# Side-chain chemistry at a minibinder interface with a LOB domain

A binder for this site on the LOB domain of Arabidopsis thaliana LOB domain-containing protein 22 faces a largely helical surface on which hydrocarbon side chains lie among amides and charges. It must cover the nonpolar groups without taking water from polar ones and leaving them unpartnered. All structures and outcomes described here come from computation, not measurement.

Target sequence: QACAACKYQRRKCAPDCLLAPYFPHDRHRQFLNAHKLFGVSNITKIIKSLTPPEKDAAMHTIMFQSDARANDPVDGCYGIIKKLQYQIEYTRNELEIVLQQL

Starting minibinder, 75 residues: GNPEEVRRIEATGRALAKLFRAFREDGDDENAEQTVRDNLPIARLHYGDDEEAYRIFARSHLEAIDEIEAEEAAQ

Computed backbone of the complex, before any changes:
């Protein structure tokens, strides 16, 4: 079955499709988020010369950013990252209090 | 650490700078700047406590951005 990128572009999905591992057929929304923000041609140009582990790392960043922008167009992933930083600091402070009570 | 891992991190950092270039070529300076602002905190989250890995990514990413800006200024 064609990956989400090839299905959207109305093209045959070859066995060696660069984008199939990252946008399988059931990830249509994730593909649209990445396409709307960055463009499928730009994403392809960026990753085509990378080794497989490098492709995975770059695509993880691309997908994280585009999904975050779709969910929060104003703050994007900055808002998510700030919230996680607050949660880490809060948990670290709670742990410190508990350790002092022992 | 591992020289092969260092090269992978550098290659990833340089590759992601091409997102900045794509936005600048479209005249979208706001998204160009936002991409740089997002890529560094995402890398910090990805590498966690591995400060050396984060610093390798950040250096290669920002150096690639500087090269793109220098290229633009020369045009």
């Amino acid at each position: 079955q064609a990956c989400a990128a090839c299905k959207y572009q109305r093209r045959k999905c070859a066995p060696d499709c660069l984008l199939a591992p990252y946008f399988p057929h059931d990830r249509h929304r994730q593909f649209l988020n990445a396409h709307k923000l960055f463009g499928v041609s730009n994403i392809t140009k960026i990753i085509k010369s990378l080794t497989p582990p490098e492709k995975d790392a770059a695509m993880h960043t691309i997908m994280f950013q585009s999904d975050a922008r779709a969910n929060d167009p104003v703050d994007g992933c900055y808002g998510i990252i700030k919230k996680l930083q607050y949660q880490i600091e809060y948990t670290r402070n709670e742990l410190e209090i508990v350790l002092q009570q022992l | 650490g591992n020289p092969e891992e260092v090269r992978r991190i550098e290659a990833t950092g340089r590759a992601l700078a091409k997102l900045f270039r794509a936005f600048r070529e479209d005249g979208d300076d706001e998204n160009a700047e936002q991409t740089v602002r997002d890529n560094l905190p995402i890398a910090r989250l990805h590498y966690g406590d591995d400060e050396e890995a984060y610093r390798i990514f950040a250096r290669s990413h920002l150096e690639a951005i500087d090269e793109i800006e220098a290229e633009e200024a020369a045009q």

Each variant is made from, and compared with, the current lead, which is initially the starting design.

## Helix 1 and the region around target E54

The first substitution, R8->T, shortens a helix 1 arginine that rests against target P53 and E54. The variant is predicted to bind on par with the current lead and is not retained. Threonine touches only E54, while binder Q34 gains hydrogen bonds to target R69 and the D75 backbone. The P53 contact may be dispensable, or its loss offset.

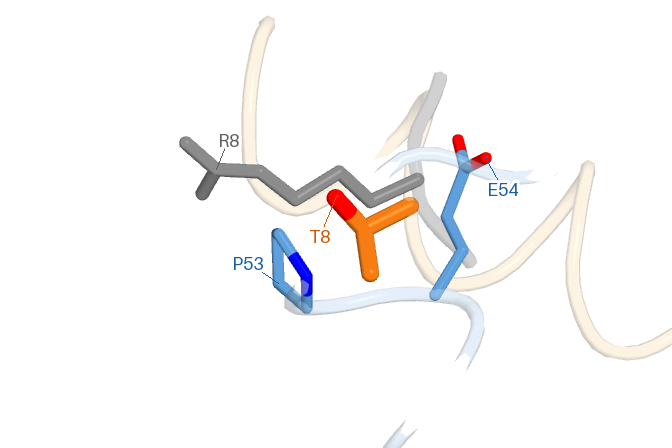
R8->T beside target P53 and E54, with the old side chain gray, the new one orange and target residues blue. In every panel, a dashed line is a polar contact in that particular model; the text goes by what most predictions agree on, which may be fewer bonds.

A11->S and Q34->M together alter a helix 1 alanine touching target E54 and a helix 2 glutamine touching target R69. The pair is predicted to favor binding and enters the current lead. Both contacts persist, and the serine hydroxyl adds a hydrogen bond to E54. Either that bond or methionine's nonpolar contact with the arginine could account for the gain.

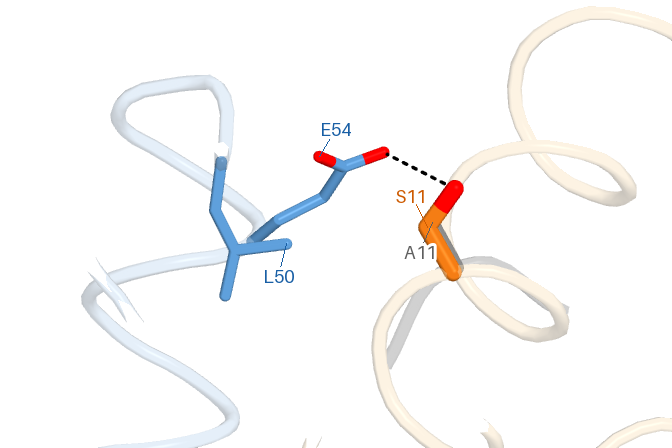
A11->S, with target L50 and E54.

## Helix 1 around target F38 and N42

F23->L removes a binder ring that lies against target L37 and F38. The complex is expected to form less readily, so phenylalanine stays. Leucine reaches F38 alone, and helix 1 loses some packing against target E54 and A57. Despite new contacts elsewhere, the smaller side chain probably covers this nonpolar patch less well.

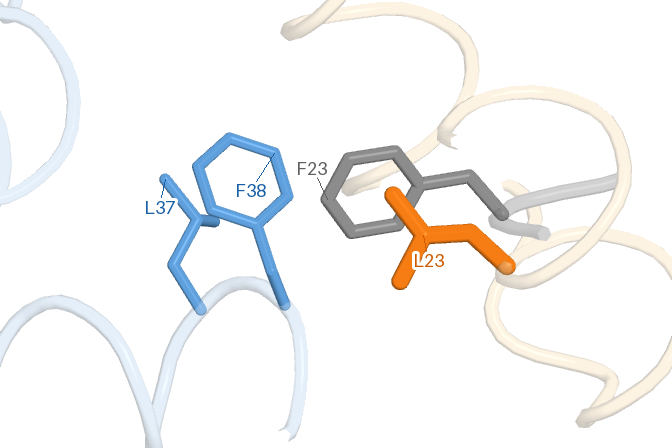
F23->L, with target L37 and F38.

L19->M exchanges a branched binder side chain, in contact with target F38 and I46, for an unbranched one. Predicted binding is far tighter, and the variant becomes the current lead. Methionine keeps both partners and extends to target T61 and I62. Its length and flexibility plausibly let it fill the space between these two stretches of target helix.

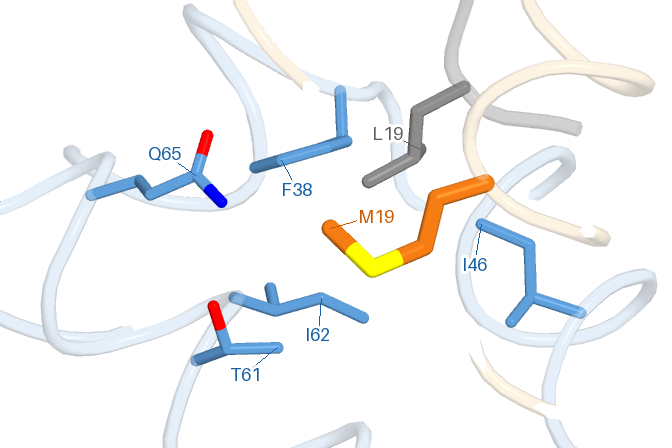
L19->M among target F38, I46, T61, I62 and Q65.

D26->L replaces a binder aspartate that hydrogen-bonds to target N42. Taken on its own, it is predicted to disfavor binding strongly, and it is set aside. No reliable binding geometry emerges, so new contacts cannot be assigned. Leucine cannot supply the hydrogen bond and presumably suits these polar surroundings poorly.

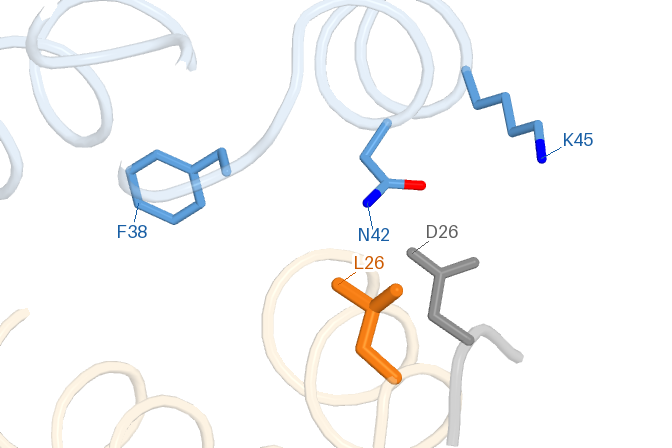
D26->L, with target F38, N42 and K45.

## Helix 2 around target R69

N31->I and T35->V make two polar binder positions hydrophobic. The asparagine hydrogen-bonds to target R69, whereas the threonine only grazes target F38 and Q65. The complex is expected to form much less readily, and the current lead stands. Isoleucine meets F38 instead of R69, and valine remains peripheral. The salt bridge to target K45 also passes from binder E25 to D26. Losing the R69 bond is a plausible cause, although neither substitution is tested alone.

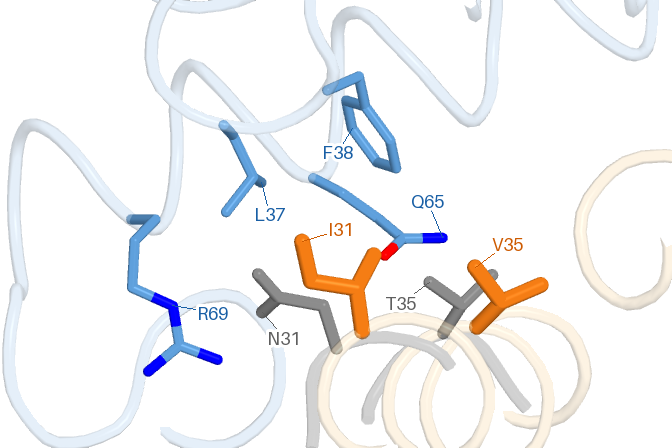
N31->I and T35->V, with target L37, F38, Q65 and R69.

N31->Y and D38->I replace the same asparagine along with an aspartate lying against target Q65 and C77. Predicted binding is far looser, and neither is kept. The modelled complex is too uncertain for its contacts to be read. Position 31 is common to this variant and the previous one, which suggests, without proving, that its small amide matters.

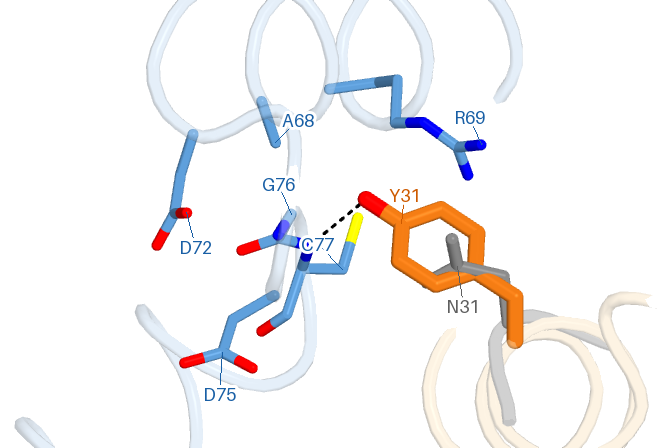
N31->Y, with the old binder overlaid on the new pose, beside target A68, R69, D72, D75, G76 and C77.

## Helix 1 opposite target K45 and I46

E25->R reverses the charge of a binder glutamate that forms a salt bridge with target K45. By itself, the substitution is computed to disfavor binding strongly, so glutamate remains. Arginine hydrogen-bonds to target N42 but brings positive charge close to K45, and binder A15 and L16 lose contacts. Trading attraction for repulsion is the likely cost.

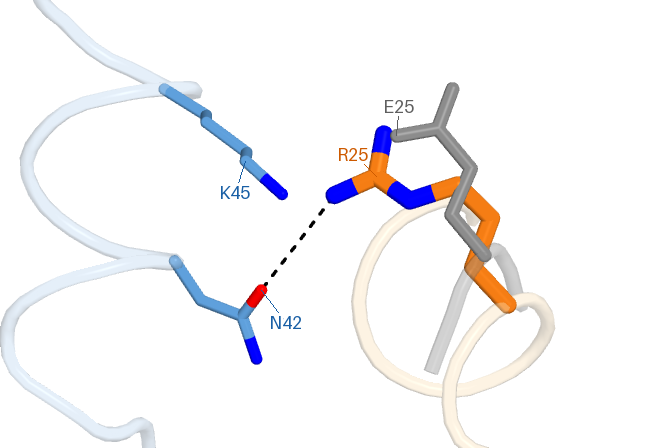
E25->R, with target N42 and K45.

M19->I puts a beta-branched residue where the binder's methionine spans target F38, I46, T61 and I62. The complex is predicted to form less readily, and methionine is retained. Isoleucine keeps the other partners but, like the original leucine, misses T61, consistent with a need for reach and flexibility here.

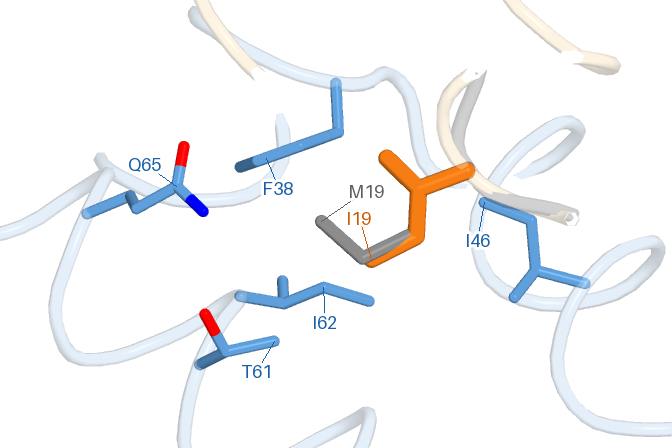
M19->I among target F38, I46, T61, I62 and Q65.

## Helix 2 along target Q65, C77 and I81

P41->L replaces a binder proline that touches target I81. Predicted binding is slightly tighter, making this variant the current lead. Leucine contacts both I81 and target C77, and binder T35 gains a hydrogen bond to target Q65, although binder N39 and I42 lose some contact. Added nonpolar surface may help, as may a backbone better suited to a helix.

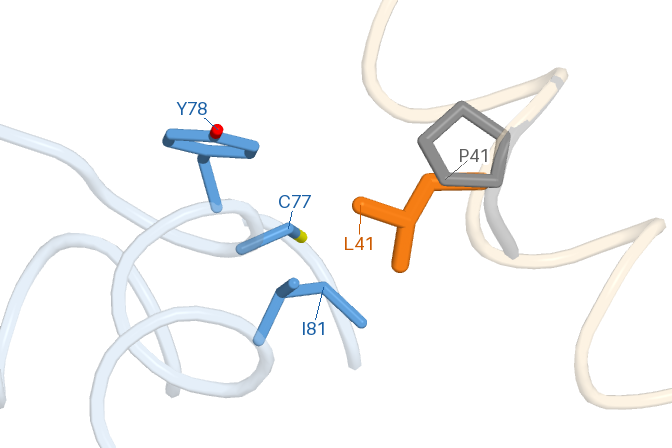
P41->L, with target C77, Y78 and I81.

N39->T substitutes a hydroxyl-bearing residue for a binder amide that hydrogen-bonds to target Q65. On its own, it appears binding-neutral in the prediction and is not carried forward. Threonine preserves the bond and also touches target T61, suggesting that either small polar residue can serve.

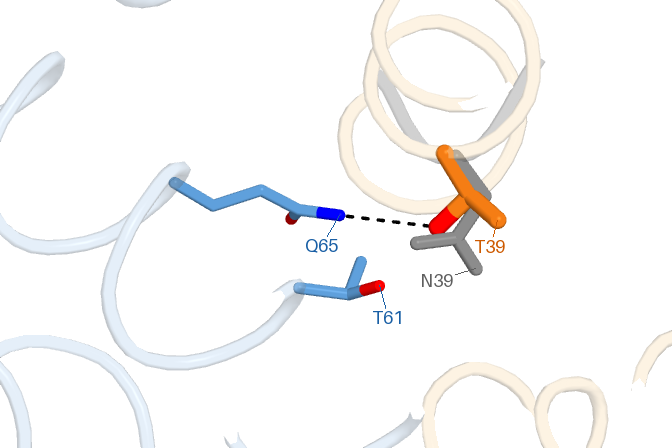
N39->T, with target T61 and Q65.

R37->G and D38->V remove adjacent binder charges. The arginine hydrogen-bonds to the backbone of target D75, and the aspartate sits against target Q65 and C77. The complex is expected to form about as readily, leaving the current lead unchanged. Glycine makes no lasting contact, while valine keeps the aspartate's partners and adds target F64. Both changes may be harmless, or their effects may cancel.

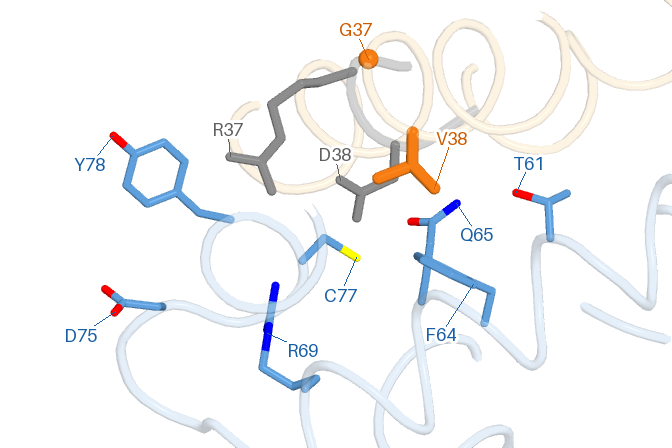
R37->G and D38->V, with target residues including F64, Q65, D75 and C77.

## Helix 1 across target I46, L50 and I62

A15->Y enlarges a binder alanine touching target L50 and E54, while K18->L replaces a lysine lying along target I46 and L50. Predicted binding is on par with the current lead, which is kept. Tyrosine additionally reaches target A57, but leucine gives up L50. Binder S11 loses its hydrogen bond, and binder L16 loses target A57 and T61. The added bulk seems to redistribute contact without improving the fit.

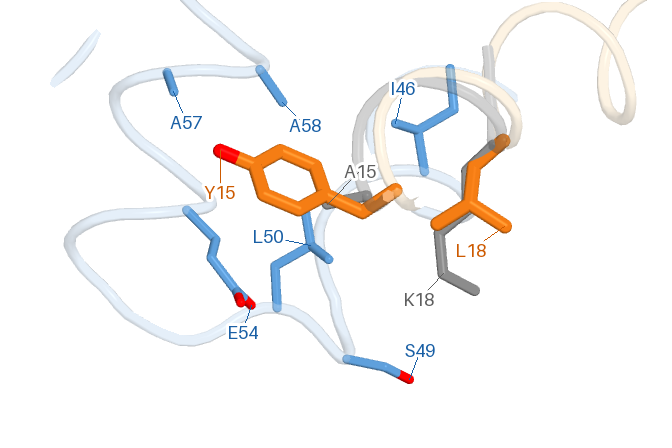
A15->Y and K18->L, with target I46, S49, L50, E54, A57 and A58.

M19->Y introduces an aromatic ring where the binder's methionine meets target F38, I46, T61 and I62. Taken alone, it is predicted to disfavor binding and is not adopted. Tyrosine gains target I43 but misses T61, and binder A15 and L16 lose contacts with target L50, A57 and A58. The rigid ring probably disturbs neighboring packing, so size alone does not seem to reproduce methionine's fit.

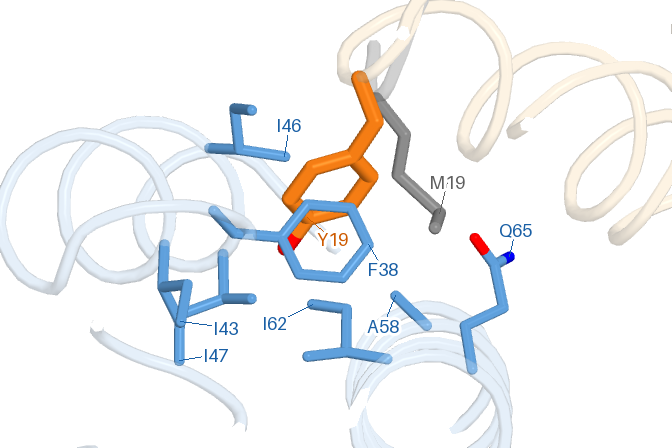
M19->Y among target F38, I43, I46, I47, A58, I62 and Q65.

## The interface as a whole

The best design overall carries A11->S, L19->M, Q34->M and P41->L. It is predicted to bind far better than the starting design, and its interface is modelled with confidence.

Final sequence: GNPEEVRRIESTGRALAKMFRAFREDGDDENAEMTVRDNLLIARLHYGDDEEAYRIFARSHLEAIDEIEAEEAAQ

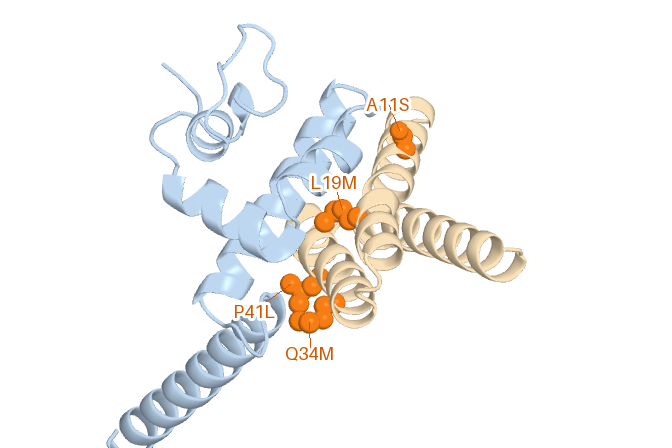
The final complex, with the target pale blue, the binder pale orange and side chains that differ from the start as orange spheres.

The predictions favor a nonpolar center on binder helix 1, with flexible methionine at position 19 spanning target F38, I46, T61 and I62, and phenylalanine at 23 covering target L37 and F38. Beside it they favor acidic residues, with binder E25 paired to target K45 and binder D26 to target N42.

On helix 2, they support keeping asparagine at 31 opposite target R69, though only paired substitutions test this. Either asparagine or threonine serves at 39 opposite target Q65, and leucine at 41 offers a slight advantage against target C77 and I81. Binder S11 and M34 are favored as a pair, while positions 8, 15, 18, 37 and 38 tolerate the changes tried.

The predictions argue against branched side chains or tyrosine at 19, leucine at 23, positive charge at 25, and hydrophobic replacements for the hydrogen-bonding residues at 26 and, less certainly, 31.